# Fitting a nanobody to a mixed surface on ferredoxin

The site on this ferredoxin sets aromatic and aliphatic side chains among charged groups and exposed backbone. A binder has to cover the oily parts while making up for the water it strips from the polar ones. Here we compare nanobody variants that handle this balance in different ways. Structures and binding outcomes alike come from prediction, and none is measured.

Ferredoxin target: MDPVYVILTSKPGVFRTEADQGAVDILETYDYAFYGRALAVYCIARLHGDTKLVVTEETPPYVVNRVPSKFLEKFASVEAARKELAHLTRFGSMESTLTLRPGAVAAEH

Starting nanobody: EVQLLESGGGEVQPGGSLRLSCAASGFLSNIVLDSWYRQAPGKQREWVSVINRNGITLYAESVKGRFTISRDNAKNTLYLQMSSLRAEDTAVYYCAKSNDYNAVSHADYWGQGTLVTVKP

The predicted pose of the binder on its target:
């Protein structure tokens, strides 16, 4: 199966996204901030096979959704995913930052 | 700013059909998910269906096989075709848009809602 890459989103205080380490390798993790306030965490990940993401709301009643990986938008390379993430987080002239976390690469490619 | 306006709600008999529309305007370039939600009286708002930019869809179990989400990108319009309607489908239906890839139960922009009533 050709390598495919996905972007996973979590928003602190709103929802968190968890993935099975056997099916998803997190390659890069970015913190997105607007005027210094953390708004989102984005992960570029390699998808190895079919899986379900566990998306948990962080406010009552703490709803949990299992999202099939087939639903995720797919990218052919890490570079394509980085480019998409840069476009998604750009708001004209507004002050925002997308910051790569140290040690994001954890597994073989 | 994104503005969303639903239409097409109304009264319908059980087993009947309705098509909801959601007209969108404003800055849409960061939108990656389009969705429908509903809120019945006394209940929490729940997602009904979602469609991504590639046209891949998901449905809540309660509506699978009866509801179809679709989108006309040229008109910036989202649709929900509802068939085989039941009394439990009575709710205010909202269209919603999100800039998140995987948060099917969260949305960033909301319409005002349109009422669907299924009467005996």
């Amino acid at each position: 199966m050709d390598p495919v890459y996905v972007i996973l989103t979590s928003k602190p205080g709103v929802f968190r996204t968890e993935a099975d380490q056997g099916a998803v390798d997190i390659l890069e993790t970015y913190d997105y901030a607007f005027y210094g306030r953390a708004l989102a965490v984005y992960c570029i990940a390699r998808l190895h096979g079919d899986t379900k993401l566990v998306v948990t709301e962080e406010t009552p009643p703490y709803v949990v959704n299992r999202v099939p990986s087939k639903f995720l938008e797919k990218f052919a390379s890490v570079e394509a995913a980085r480019k998409e993430l840069a476009h998604l987080t750009r708001f004209g002239s507004m002050e925002s930052t997308l910051t790569l976390r140290p040690g994001a690469v954890a597994a073989e490619h | 700013e994104v503005q969303l306006l639903e239409s097409g709600g109304g009264e319908v008999q059980p087993g009947g059909s309705l098509r909801l529309s959601c007209a969108a305007s404003g800055f849409l370039s960061n939108i990656v998910l389009d969705s429908w939600y509903r809120q019945a009286p006394g209940k929490q708002r729940e997602w009904v269906s979602v469609i991504n930019r590639n046209g891949i869809t998901l449905y809540a179990e309660s509506v699978k096989g009866r509801f179809t989400i679709s989108r006309d990108n040229a008109k910036n319009t989202l649709y929900l075709q509802m068939s085989s309607l039941r009394a439990e489908d009575t709710a205010v239906y909202y269209c919603a848009k999100s800039n998140d890839y995987n948060a099917v139960s969260h949305a960033d922009y909301w319409g005002q809602g349109t009422l669907v009533t299924v009467k005996p």

Numbering is sequential along each chain, with no antibody scheme applied. Target residues are marked as such, and all others belong to the nanobody, whose binding loops are CDR1, CDR2 and CDR3. Each step mutates the best design so far and is compared with it.

## Step 1: N52->W/S105->N

N52 in CDR2 lies against target F71 and hydrogen-bonds to its backbone. S105 in CDR3 hydrogen-bonds to target E57 and N65.

Computed binding drops sharply, and the starting design stays. The variant cannot be placed reliably on the target, so there are no new contacts to read. Tryptophan may be too bulky here, but either mutation could be responsible.

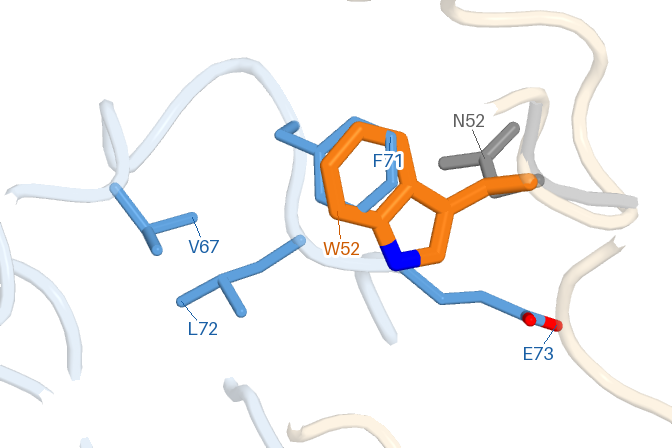
N52->W laid onto the earlier pose near target V67, F71, L72 and E73, with the old side chain gray, the new one orange and target residues blue. Here and below, any dashes link polar atoms that lie close in one sampled model; some don't hold up in repeat predictions, and the text doesn't count them.

## Step 2: N102->L/S105->G

N102 in CDR3 hydrogen-bonds to target T17 and the backbone of target T9, and also touches target L53. S105 supplies the hydroxyl beside target E57 and N65.

This pair ranks far worse and is dropped. The nanobody shifts: L102 meets target I7 and L88, while the backbones of L102 and G105 bond to target T9 and N65, respectively. N52 loses its hold on target F71. Leucine cannot reproduce an amide's hydrogen bonds, which may explain the movement, though glycine could contribute.

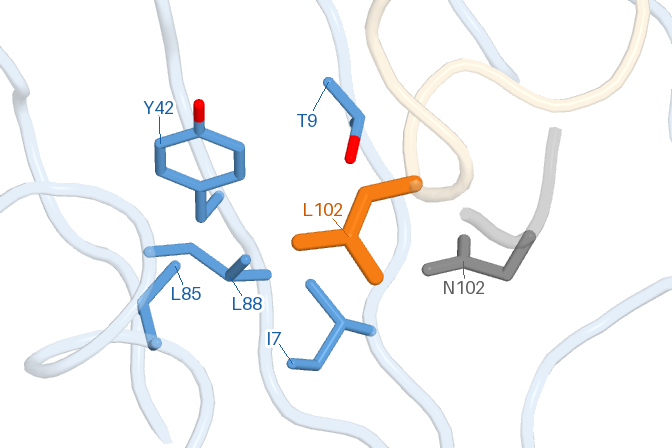
N102->L, with the old binder laid onto the new pose, near target I7, T9, Y42, L85 and L88.

## Step 3: N52->L

Only N52 changes, trading the amide that bonds to the backbone of target F71 for a hydrocarbon of similar size.

The result is a large fall in computed binding, with no dependable pose, and N52 stays. Because the size is nearly unchanged, the likely cause is chemical: leucine offers the target backbone no polar partner.

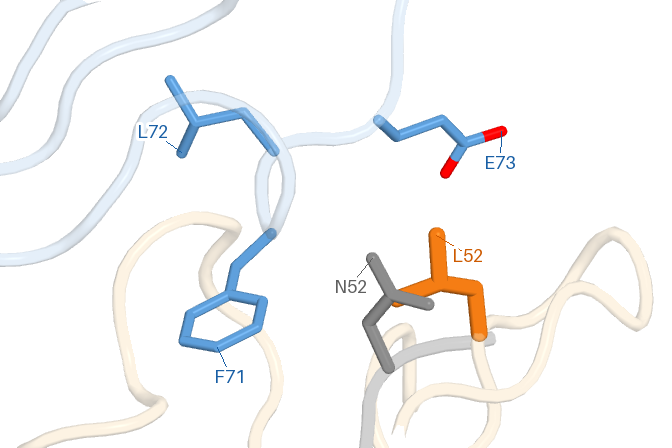
N52->L beside target F71, L72 and E73.

## Step 4: N54->Y

N54 in CDR2 only grazes target E73.

With tyrosine, the variant ranks worse and is set aside. Y54 rests against target E73 and hydrogen-bonds to it, so the contacts do not explain the decline. An added interaction need not improve a design.

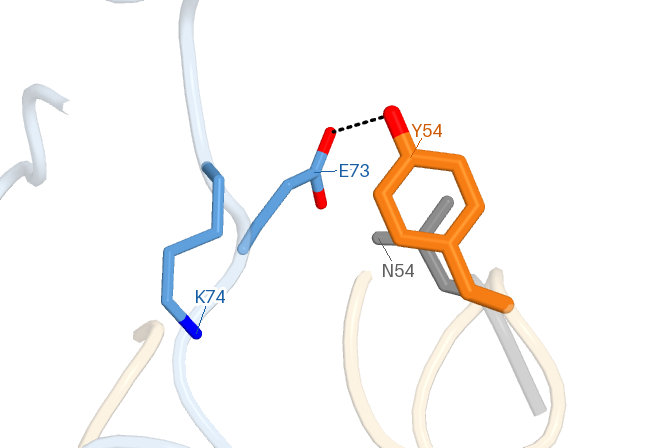
N54->Y beside target E73 and K74.

## Step 5: V50->Y/N102->S

V50 in CDR2 touches target F71, and N102 links target T17 to the backbone of target T9.

Computed binding goes down steeply, and neither mutation is kept. No trustworthy pose emerges. Tyrosine might crowd target F71 and serine might be too short to replace the amide, but these effects cannot be separated.

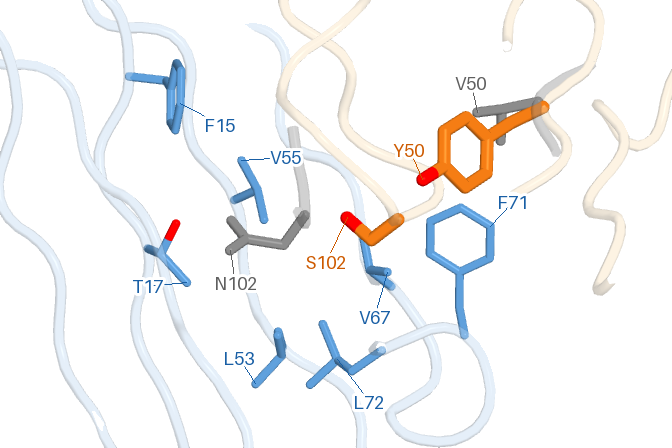
V50->Y/N102->S laid onto the earlier pose, near target residues including T17, L53 and F71.

## Step 6: N54->R/S105->G

N54 sits at the edge of contact with target E73, while S105 bonds to target E57 and N65.

This variant ranks better and becomes the best design so far. R54 lies along target E73, and G105 hardly reaches serine's former partners. Elsewhere, Y101 gains contact with target F75 and N102 settles against target L8 and T17, while V104 loses its packing against target N65. Arginine plausibly suits its acidic neighbour, and glycine may let CDR3 seat more closely, though neither is tested alone. Glycine's presence here points to leucine as the main problem in step 2.

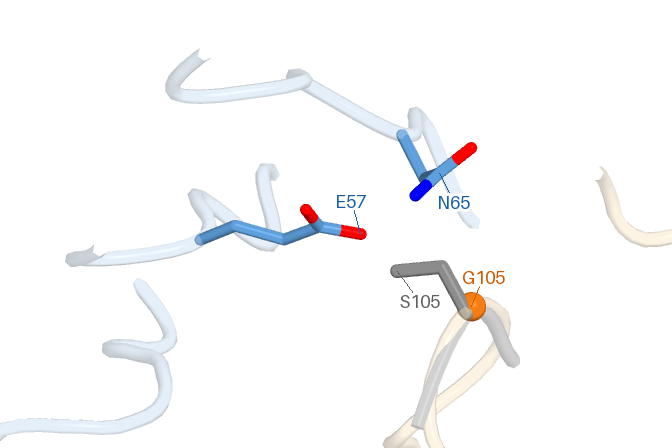
S105->G beside target E57 and N65.

## Step 7: N102->L/V104->L

N102 now touches target L8 as well as bonding to target T9 and T17. Nearby in CDR3, V104 contacts target V67 and F71, and its backbone bonds to target N65.

A large loss of computed binding follows, so both mutations are discarded. In a shifted pose, L102 meets target I7, Y42 and L88, and L104 adds contact with target L72. The hydrogen bonds from W47 to target N65 and from N52 to target F71 disappear. The new oily contacts apparently fail to compensate.

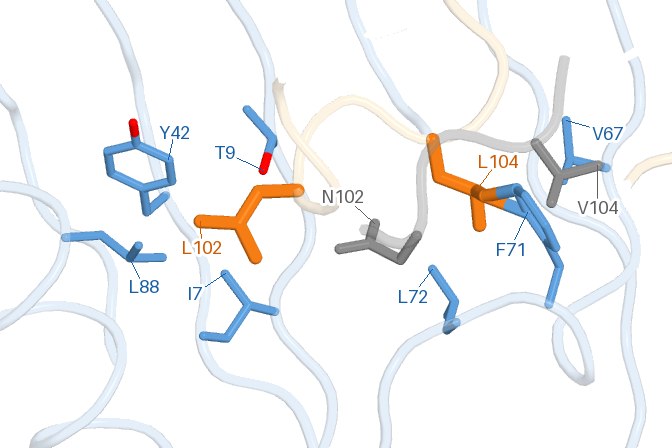
N102->L/V104->L, with the old binder laid onto the new pose, near target residues including I7, V67, F71 and L88.

## Step 8: N52->D/R53->H

N52 bonds to the backbone of target F71, and its CDR2 neighbour R53 forms salt bridges with target E73 and E84.

The variant ranks far worse, has no reliable pose and is not kept. Charge is a likely cause, since the pair adds an acid and replaces arginine with a mostly neutral residue beside an acidic patch.

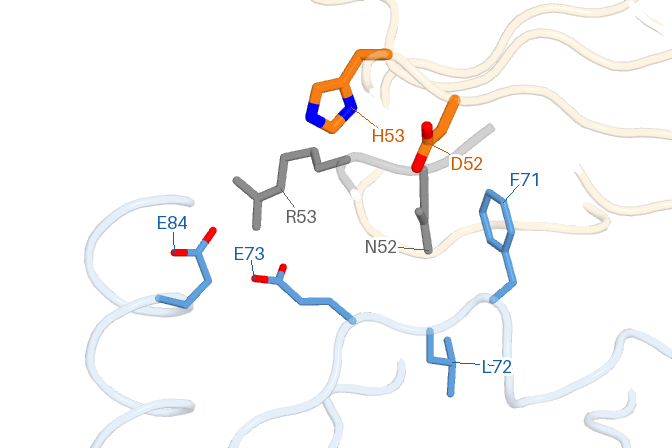
N52->D/R53->H near target F71, L72, E73 and E84.

## Step 9: I56->L

I56 in CDR2 is one of the side chains surrounding target F71.

Computed binding is essentially unchanged, and the best design so far keeps I56. Leucine touches the same ring, suggesting that either branching pattern fits.

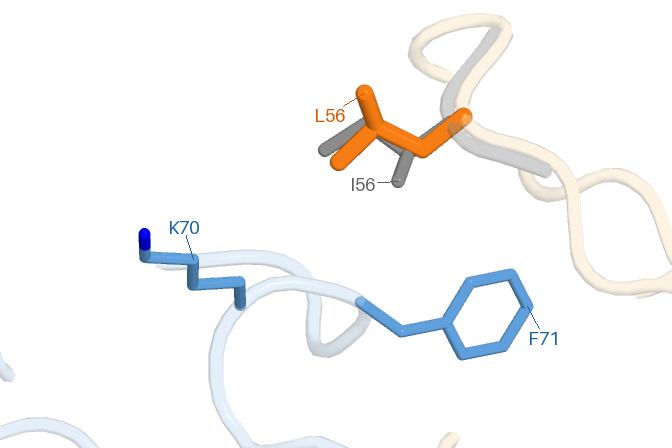
I56->L beside target K70 and F71.

## Step 10: I56->V/N102->L

I56 leans on target F71, while N102 sits among target L8, T9 and T17.

Together these mutations rank far worse and are left behind. V56 has no consistent target contact, and L102 again lies by target I7, Y42 and L88 in a displaced pose. W47 and N52 lose their hydrogen bonds. The resemblance to step 7 implicates L102, although the shorter valine may add to the cost.

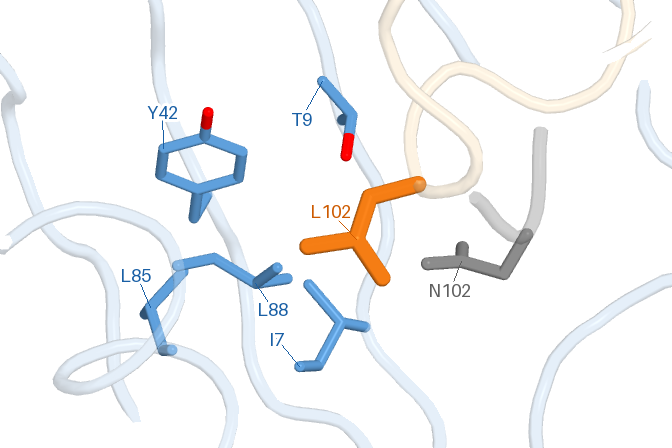
N102->L, with the old binder superposed on the new pose, near target I7, T9, Y42, L85 and L88.

## Step 11: S29->N

S29 in CDR1 makes only glancing contact with target H87.

The ranking holds about level, and S29 stays. N29 finds no lasting partner, as one might expect at the rim of an interface.

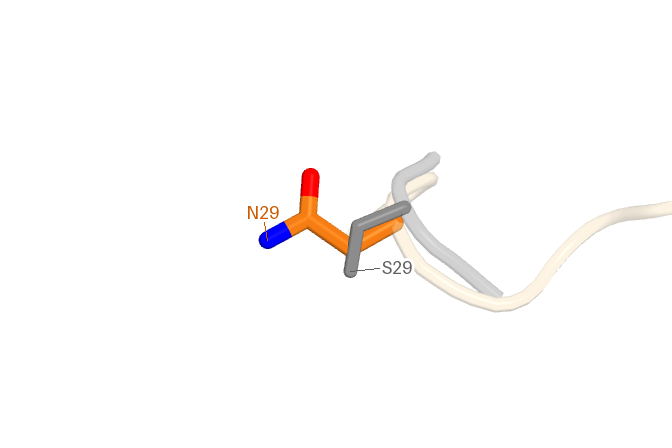
S29->N, with no target residue close enough to be drawn.

## Step 12: D100->S

D100 in CDR3 touches target T9, K11 and F15, forming a salt bridge with the lysine.

Computed binding goes up, and S100 is carried forward. Serine retains only the contact with target T9, so contacts alone do not explain the gain. Perhaps removing water from the carboxylate costs more than the salt bridge repays, especially as D108 also pairs with target K11.

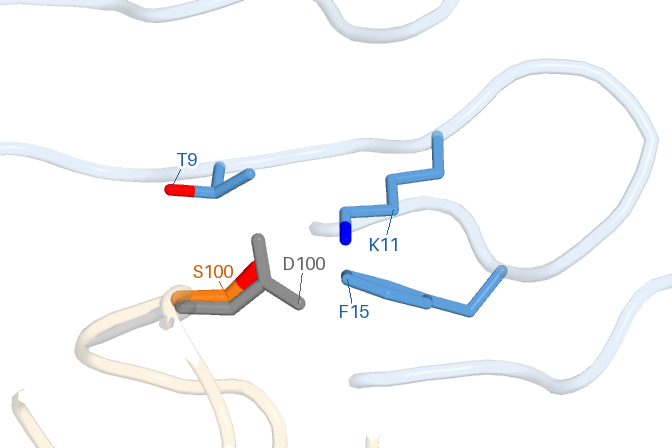
D100->S beside target T9, K11 and F15.

## Step 13: I56->L/Y101->F

I56 contacts target F71. Y101 in CDR3 lies among target I7, E73, F75 and E84, and hydrogen-bonds to the last of these.

The pair ranks better, and both mutations are kept. L56 still touches target F71. F101 gives up target E84 and gains target L88, which V32 now also reaches, while V104 loses its backbone bond to target N65. Since I56->L alone is neutral in step 9, phenylalanine probably supplies the gain. This partly oily pocket may prefer a ring with no hydroxyl to dehydrate.

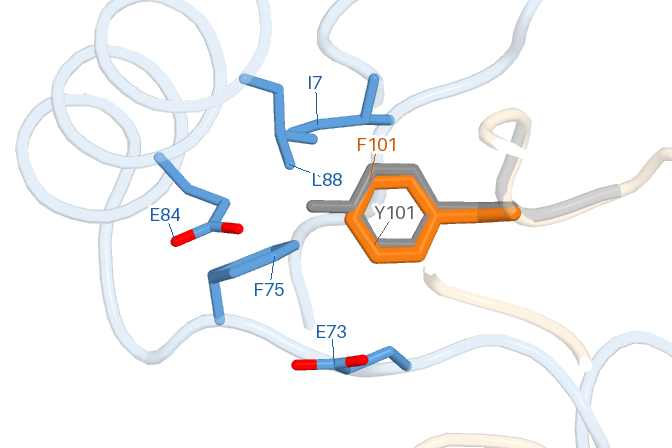
Y101->F among target I7, E73, F75, E84 and L88.

## Step 14: N30->D/N52->D

N30 in CDR1 touches target F91, and N52 bonds to the backbone of target F71. Both mutations preserve shape while adding negative charge.

Computed binding falls a long way, and both asparagines stay. D30 contacts target L88, while D52 touches target F71 without the hydrogen bond. R54 now bonds to that stretch of target backbone but comes close to the like charge of target K74, and F101 loses target E73 and F75. Aspartate's inability to donate a side-chain hydrogen bond is a plausible cause, though D30 may share the blame.

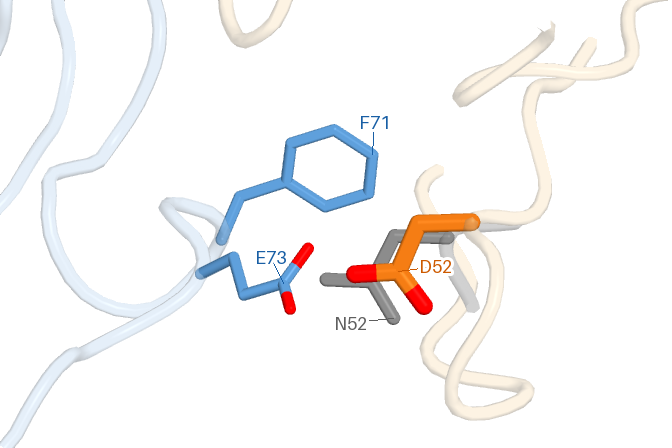
N52->D beside target F71 and E73.

## Step 15: L58->F/H106->Y

L58 in CDR2 covers target P68 and F71, and H106 in CDR3 rests on target V14 and F15.

The variant ranks far worse and is dropped. Both new rings keep those partners, and Y106 adds target K11. However, F27 loses target F91, and W47 loses its bond to target N65. The extra bulk may disturb the wider fit, but the contacts do not clearly account for so large a loss.

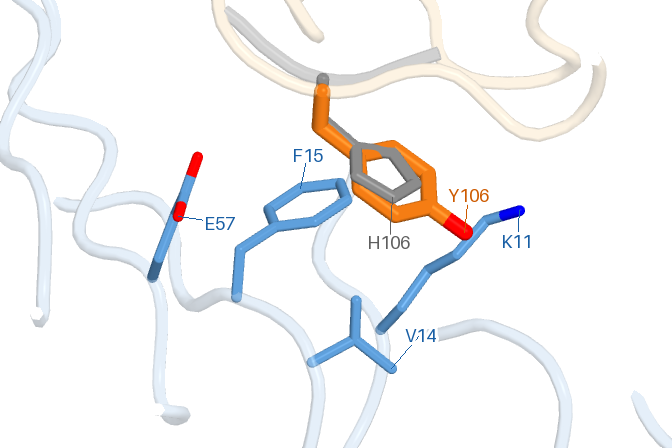
H106->Y near target K11, V14, F15 and E57.

## Step 16: N52->S/F101->Y

N52 holds the backbone of target F71, while F101 sits among target I7, E73, F75 and L88.

Computed binding goes down, leaving the best design so far in place. S52 touches target F71 but lacks the hydrogen bond. Y101 regains its bond to target E84, while V32 loses target L88 and R53 loses its salt bridge to target E73. Earlier steps suggest that both mutations may contribute.

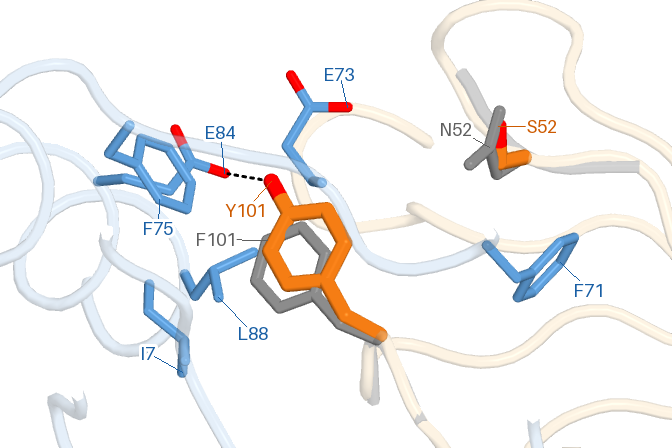
N52->S/F101->Y near target I7, F71, E73, F75, E84 and L88.

## Step 17: V50->L/N102->L

V50 lies against target F71. N102 touches target L8 and bonds to target T9 and T17.

This combination ranks far worse and is not adopted. L50 still meets target F71, and L102 nestles among target L53, V55, V67, F71 and L72. The amide's bonds are gone, F101 loses target F75, and V104 loses target F71. Even oily neighbours seem not to make leucine a substitute for N102, although L50 could also cause crowding.

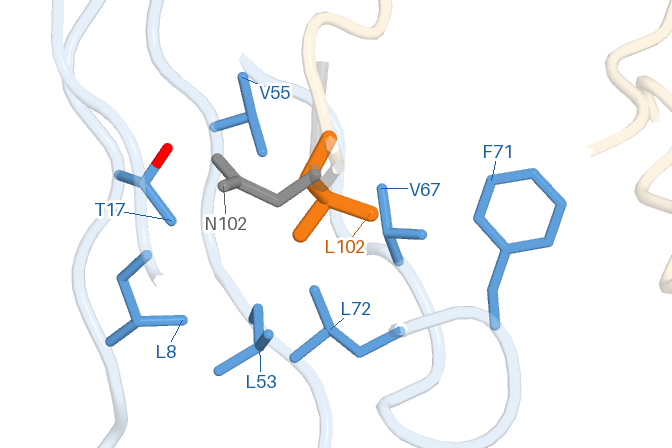
N102->L among target L8, T17, L53, V55, V67, F71 and L72.

## What this target wants from a binder

The best design overall comes from step 13. It carries N54->R/I56->L/D100->S/Y101->F/S105->G, ranks far better than the start, and has a confidently predicted interface.

Final nanobody: EVQLLESGGGEVQPGGSLRLSCAASGFLSNIVLDSWYRQAPGKQREWVSVINRRGLTLYAESVKGRFTISRDNAKNTLYLQMSSLRAEDTAVYYCAKSNSFNAVGHADYWGQGTLVTVKP

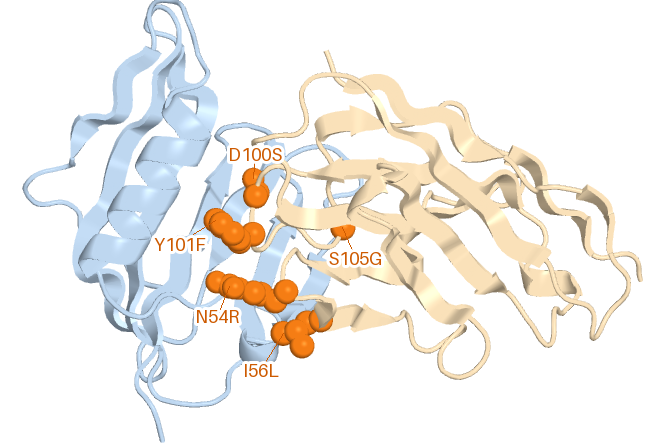
The whole final complex, with the target pale blue, the binder pale orange and side chains that differ from the start shown as orange spheres.

The predictions favor asparagine at binder positions 52 and 102, where it hydrogen-bonds to the backbone of target F71 and T9, respectively. Every variant replacing either ranks worse. The evidence is more direct for N52, since N102 changes only alongside other mutations.

Around these polar anchors, the preferred design uses nonpolar side chains. L33, V50, L56, L58 and V104 surround target F71, with isoleucine serving about equally at position 56. Phenylalanine appears to suit position 101, against target I7, F75 and L88, while A103 and H106 cover target F15.

Charges are complementary in the final model: R53 pairs with target E73 and E84, R54 with target E73, and D108 with target K11. Even so, the predictions favor a small, neutral serine over aspartate at position 100, and glycine at 105 when it accompanies R54.

They disfavor hydrophobic replacements for the anchors, acid at position 52, tyrosine at 54, and larger rings at 58 and 106 together. On this surface, computed binding seems to depend more on preserving the bonds to the target backbone than on collecting extra contacts.